# A nanobody against a DUF4397 domain protein

The starting design is a nanobody (VHH) that sits across strand and loop residues of a DUF4397 domain-containing protein from Alphaproteobacteria.

Target: MTTLLPRDDDNTPNQPLRLKAGKAQSLSVTATSARNTTAFAADTRVIAVYATGPSFIRSGDSTVEAAATDHYLPGGTYLYLSLGQGKAGRDTHLAAIRVSADVTLYISEMA

Starting binder: QVQLQESGGGLVQPGGSLRLSCAASGTSLSEYGAGWYRQAPGKERELVASIDSDGRTAYAESVEGRFTISRDNVKNTLYLQMNSLKPEDTAMYYCRDYEYNSWGQGTQVTVSS

Here is the predicted structure of the unmutated complex.
Amino acid sequence: MTTLLPRDDDNTPNQPLRLKAGKAQSLSVTATSARNTTAFAADTRVIAVYATGPSFIRSGDSTVEAAATDHYLPGGTYLYLSLGQGKAGRDTHLAAIRVSADVTLYISEMA
Amino acid sequence: QVQLQESGGGLVQPGGSLRLSCAASGTSLSEYGAGWYRQAPGKERELVASIDSDGRTAYAESVEGRFTISRDNVKNTLYLQMNSLKPEDTAMYYCRDYEYNSWGQGTQVTVSS
């Protein structure tokens, strides 16, 4: 069975996501919340996230901070996140804090 | 269907001990880990202790050295051993499953003379 492209509400095929050249970064995830320093590019709508171990994550603006009550990201799994759109604008930063051990979190901007 | 049931709370004097239990069904507490959280009146819910799938633990600074998180994979039960309790430990204590991001209903711990 060949996997079909996903479709929107109007049954129009969505474009498959592609990695943006030069838009990969890593984040040291420790007991203190950390986030990407440079905002995601203005045309980035989706990011791919992968961590070497579990972490708590939150997306937001340039002041976002993660807390232990935020979303749990298991290690060893890719997560694809929409940065959102609309009146409030889209998210530009991803914050993370460790669950128990320090880990590395990798972020790739998608097109 | 995930269900988390906390127990073991109660009234205890300062310096006393309690052991909280969280029995889980519909999820595996060992697969992604789990944690204990607490919420005192008028305060935000905060992490007390966490244990990940590899058994590594982390503790809030205010409880380190006094509280111990553990789990029994056979019984699918998470524990919090609470020693040297202080009045500031008074709160509703919640179990959180990281696989499904589920919470229990909580168990009250009250430390007062």

All structures and outcomes are computed rather than measured, with binding judged by how a structure predictor rates each variant's interface. Residues are numbered sequentially, not by an antibody scheme.

In the binder's CDR3, R96 hydrogen-bonds to the backbone of target A68 and D70, and Y98 rests on target F56 and Y72. CDR1's Y32 meets target Y72 and P74, CDR2's S50 and A58 reach target V99 and S100, and framework Y37 and L47 lie against target A68. Each trial mutates the current lead, the best design so far.

## The CDR loops around target Y72

Trial 1. Binder D52 grazes target P54 and S100. What does D52→G do?

Prediction: The modelled interaction gets weaker, and the starting design stays. The variant has no reliable pose. Such light contacts explain little, though glycine may loosen CDR2.

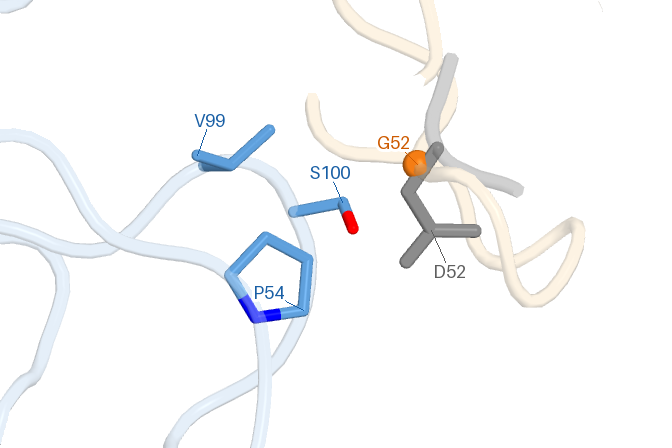
D52→G near target P54, V99 and S100, with the old side chain gray, the new residue orange and the target blue. Only one of the repeated predictions is pictured each time, with dashes for its possible hydrogen bonds; the description keeps to bonds found in a majority of the models.

Trial 2. Binder N101 has no lasting contact with the target. How does N101→Q fare?

Prediction: It is predicted to boost binding greatly and becomes the current lead. Q101 lies against target H71 and Y72 and hydrogen-bonds to the Y72 backbone, probably because an extra methylene brings its amide within reach. Binder R45 also meets target T69, while Y32 stops packing against target Y72.

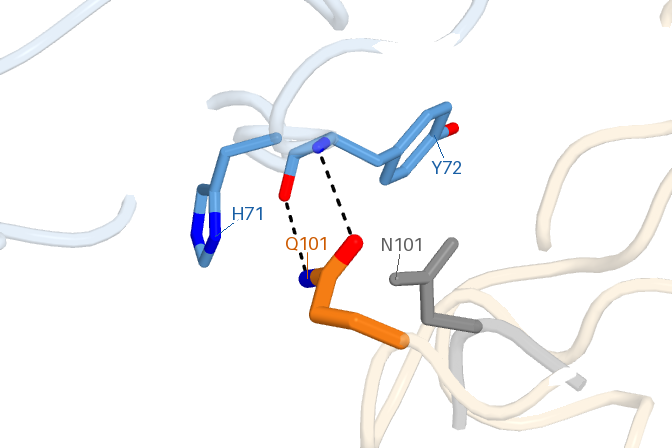
N101→Q beside target H71 and Y72.

Trial 3. Binder S28 and S53 make no consistent contact, and D52 brushes target P54 and Y72. What follows from S28→P + D52→S + S53→D?

Prediction: The variant is far inferior by the score and is dropped. It cannot be placed with confidence. Altered loop shapes are plausible, but no single mutation can be blamed.

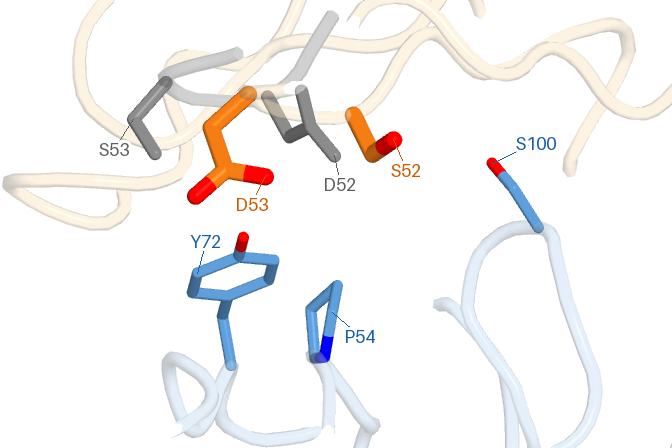
D52→S and S53→D with target P54, Y72 and S100.

## The target's A68–D70 loop and neighbouring rings

Trial 4. Binder T57 skims target S100, R96 bonds to the A68 and D70 backbone, and Y98 covers F56 and Y72. What about T57→S + R96→V + Y98→F?

Prediction: This is predicted to diminish binding sharply, so the current lead stands. No clear pose emerges, possibly because valine cannot replace arginine's side-chain hydrogen bonds.

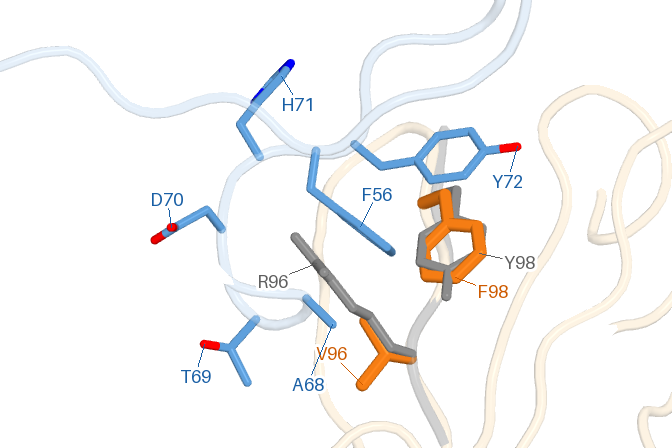
Y98→F and R96→V, overlaid on the parent's pose, with target F56 and A68 through Y72.

Trial 5. Binder Y32 leans on target P74 and makes a backbone hydrogen bond to target Y72. Does Y32→N matter?

Prediction: It is predicted to be harmful and is not kept. The backbone bond survives, but the P74 contact goes. That lost nonpolar packing seems to outweigh new hydrogen bonds from binder S50 to target V99 and S100.

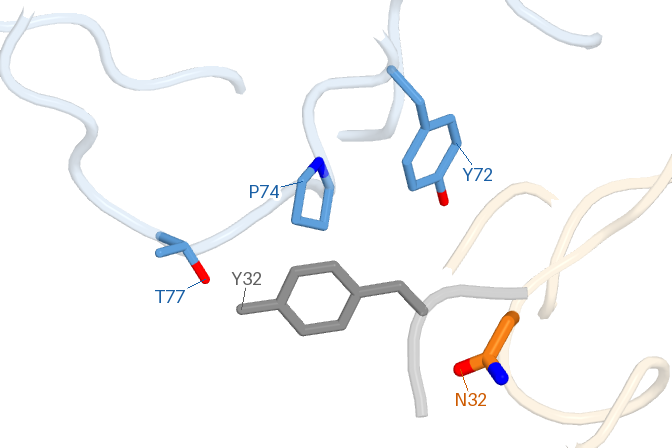
Y32→N beside target Y72, P74 and T77.

Trial 6. Binder S50 only just reaches target V99, while R96 holds the A68–D70 loop and Y98 the F56 and Y72 rings. How does S50→T + R96→K + Y98→V compare?

Prediction: The modelled interaction gets much weaker, with no dependable pose, and the set is discarded. Lysine keeps the charge but may not bridge backbone carbonyls as arginine's forked tip can, and valine offers the rings less surface.

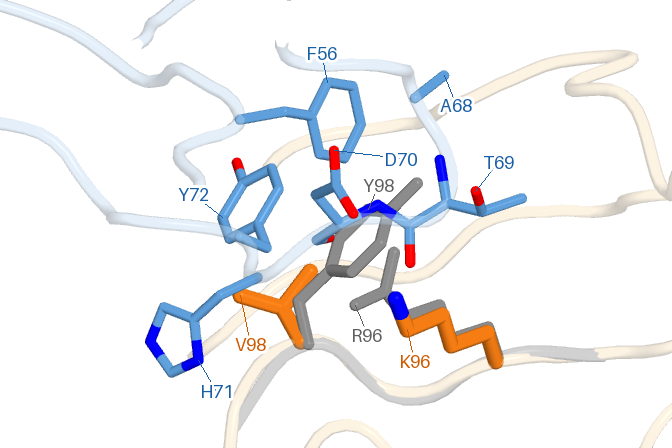
R96→K and Y98→V on the parent's pose, with target F56 and A68 through Y72.

Trial 7. Binder Y32 touches target Y72 and P74, with R96 on the loop and Y98 on the rings. What comes of Y32→D + R96→V + Y98→M?

Prediction: By the score it is far inferior, leaving the current lead in place. Its position is uncertain. Losing two aromatic side chains along with the arginine probably strips away too much of the interface.

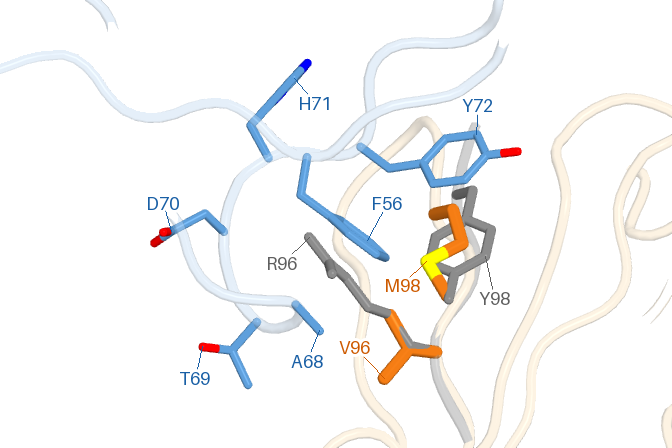
R96→V and Y98→M on the parent's pose, beside target F56 and A68 through Y72.

Trial 8. Starting from those same contacts, what does Y32→E + R96→D + Y98→H do?

Prediction: It is predicted to be very harmful and is set aside. No convincing pose is found. Aspartate cannot donate hydrogen bonds to the loop's carbonyls and may be repelled by target D70.

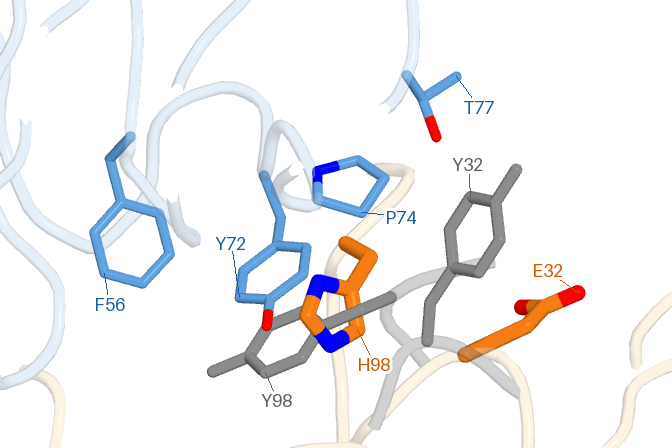
Y98→H and Y32→E on the parent's pose, with target F56, Y72, P74 and T77.

Trial 9. With binder R96 on the target's loop and Y98 on its rings, how does R96→T + Y98→W fare?

Prediction: The pair is predicted to diminish binding greatly and is not adopted. The pose is unresolved. Threonine is probably too short for the loop, and tryptophan may crowd the rings.

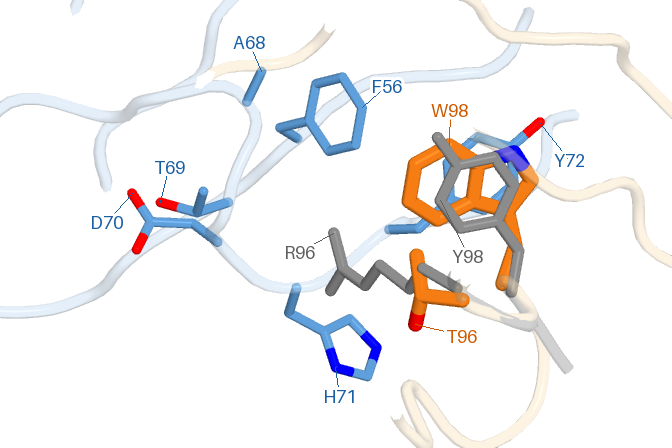
Y98→W and R96→T on the parent's pose, near target F56 and A68 through Y72.

Trial 10. Binder D52 lightly touches target P54 and Y72, and R96 bonds to A68 and D70. What about D52→V + R96→Y?

Prediction: The current lead stays, as the modelled interaction gets far weaker and has no settled pose. Either mutation could be responsible, since position 52 was sensitive on its own and tyrosine is a poor mimic of arginine.

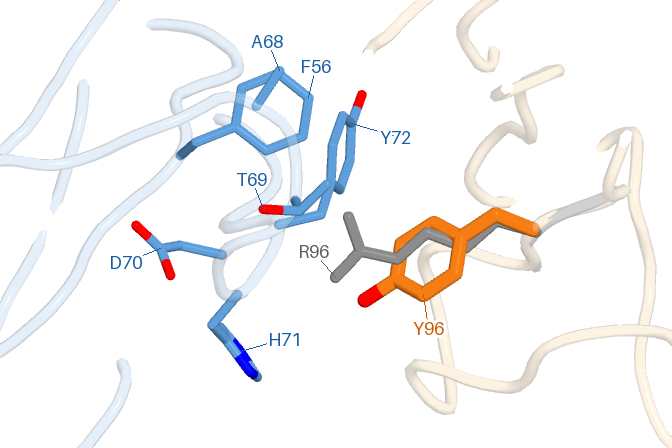
R96→Y on the parent's pose, with target F56 and A68 through Y72.

Trial 11. Binder Y32, R96 and Y98 still meet target P74, the loop and the rings. What results from Y32→L + R96→N + Y98→V?

Prediction: The result is much inferior by the score and is rejected. It cannot be reliably positioned. Leucine might suit P74, but the shorter side chains at 96 and 98 probably miss their partners.

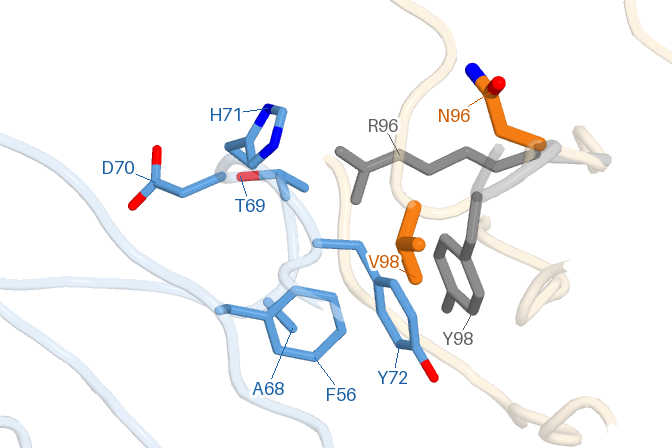
Y98→V and R96→N on the parent's pose, beside target F56 and A68 through Y72.

Trial 12. Binder R96 bonds to the backbone of target A68 and D70, and Q101 to that of Y72 while also touching H71. What does R96→Y + Q101→I do?

Prediction: It is predicted to be severely harmful, and the current lead is unchanged. No trustworthy pose remains, perhaps because both side chains that grip this backbone are replaced together.

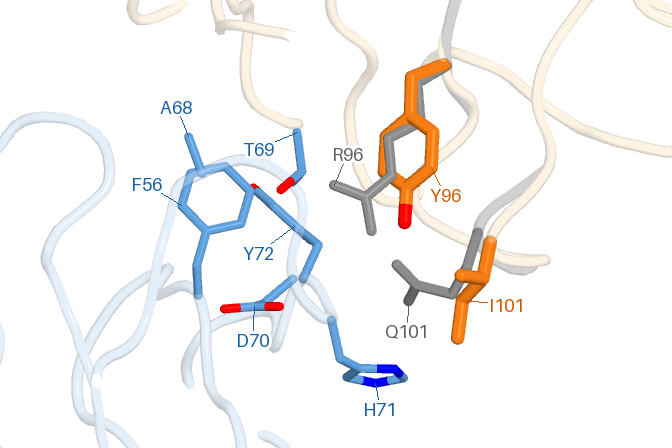
R96→Y and Q101→I on the parent's pose, with target F56 and A68 through Y72.

## The surface spanning target P74, P54 and V99

Trial 13. Binder Y32 contacts target P74 and bonds through its backbone to Y72, while A58 rests on S100. How does Y32→I + A58→Y compare?

Prediction: The modelled interaction gets stronger, making this the current lead. I32 fits against target Y72 and P74 without the backbone bond, Y58 covers V99 and S100, and binder L47 reaches target F56. Broader nonpolar contact is the likely reason, though neither mutation is tested alone.

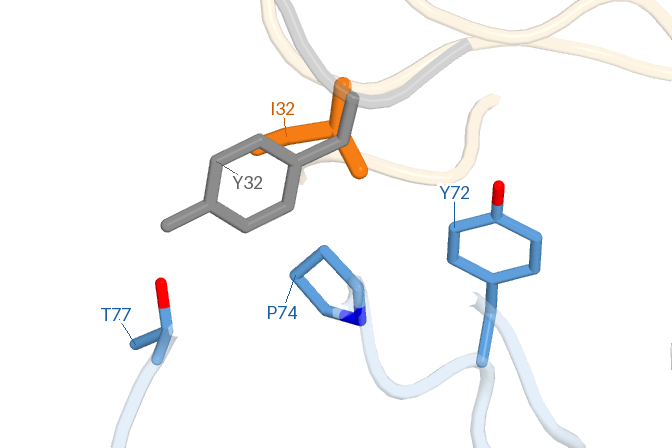
Y32→I beside target Y72, P74 and T77.

Trial 14. Binder S28 has no regular partner, S50 grazes target V99, and Y98 lies on F56 and Y72. What follows from S28→L + S50→V + Y98→F?

Prediction: The set is predicted to be helpful and is carried forward. V50 presses on target Y72 and V99, F98 keeps the ring contacts, and L28 finds no partner. Binder Y58 trades target S100 for P54, L47 leaves target A68, and Q101 loses its hydrogen bond. Hydrophobic packing around V50 may repay these losses, but its share is not isolated.

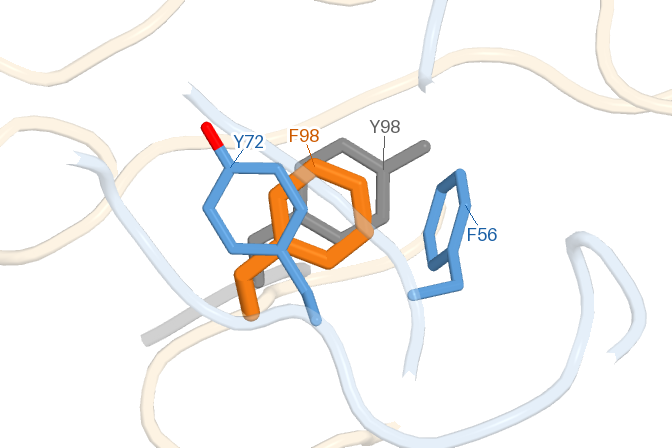
Y98→F against target F56 and Y72.

Trial 15. Binder V50 touches target Y72 and V99, R96 now bonds to the A68, T69 and D70 backbone, and F98 covers the rings. What about V50→P + R96→K + F98→L?

Prediction: This is predicted to diminish binding steeply and is dropped. There is no credible pose. Proline may distort the binder's strand, while lysine and leucine may be poor stand-ins for the forked donor and flat ring.

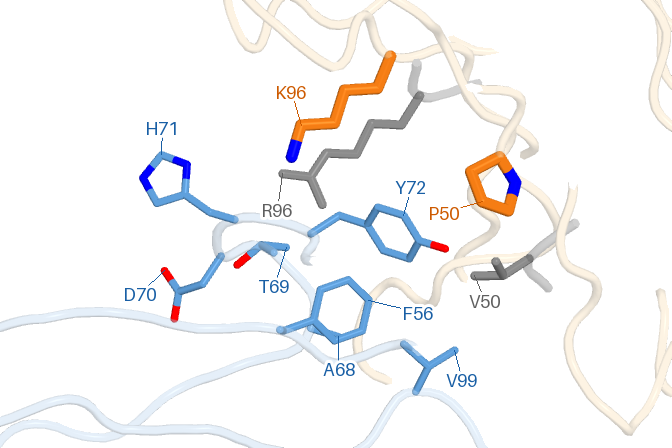
R96→K and V50→P with target F56, A68 through Y72, and V99.

Trial 16. Binder Y58 sits on target P54 and V99, and F98 on F56 and Y72. What does Y58→D + F98→Y do?

Prediction: The variant is inferior by the score and is not kept. D58 touches only target S100, while Y98 retains the rings. Binder L47 regains target A68 and Q101 its hydrogen bond, but V50 loses target Y72 and R96 its bond to T69. Putting a small charged group where a ring covered nonpolar surface is a plausible cause.

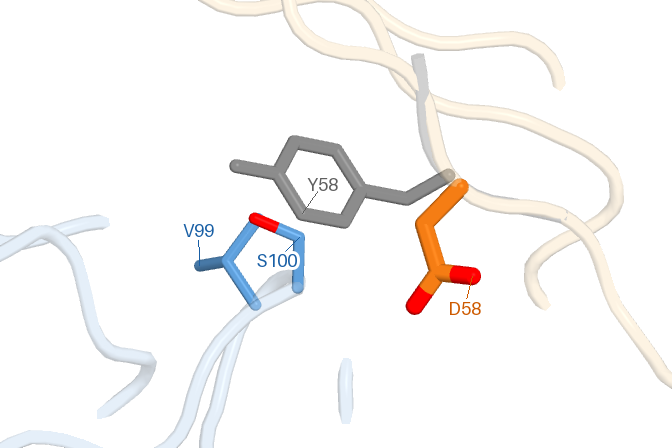
Y58→D with target V99 and S100, the old binder overlaid on the new pose.

## The whole interface

The best design comes from trial 14 and carries S28→L + Y32→I + S50→V + A58→Y + Y98→F + N101→Q. It is far superior to the start by the score, and its predicted interface is moderately confident.

Final binder: QVQLQESGGGLVQPGGSLRLSCAASGTLLSEIGAGWYRQAPGKERELVAVIDSDGRTYYAESVEGRFTISRDNVKNTLYLQMNSLKPEDTAMYYCRDFEYQSWGQGTQVTVSS

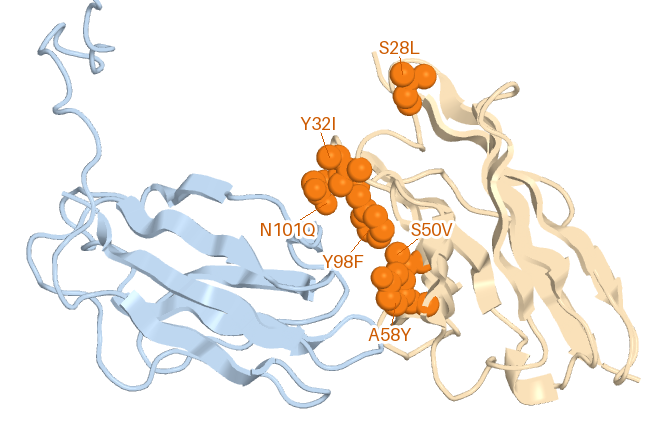
The final complex, with the target pale blue, the binder pale orange and side chains that differ from the start as orange spheres.

The predictions favor arginine at binder position 96, bonding to the target's A68–D70 backbone, with framework Y37, R45 and W103 around target T69. They favor phenylalanine or tyrosine at 98 against target F56 and Y72, and glutamine at 101 against H71, the only gain traced to a single mutation. Around these, they lean toward hydrophobic side chains: I32 on target Y72 and P74, L47 on F56 and V99, V50 on Y72 and V99, and Y58 on P54 and V99.

They argue against small polar or acidic residues at 32 and 58, and against replacing D52 despite its light contacts. Every variant lacking R96 is predicted to bind far more weakly, although each also carries other mutations.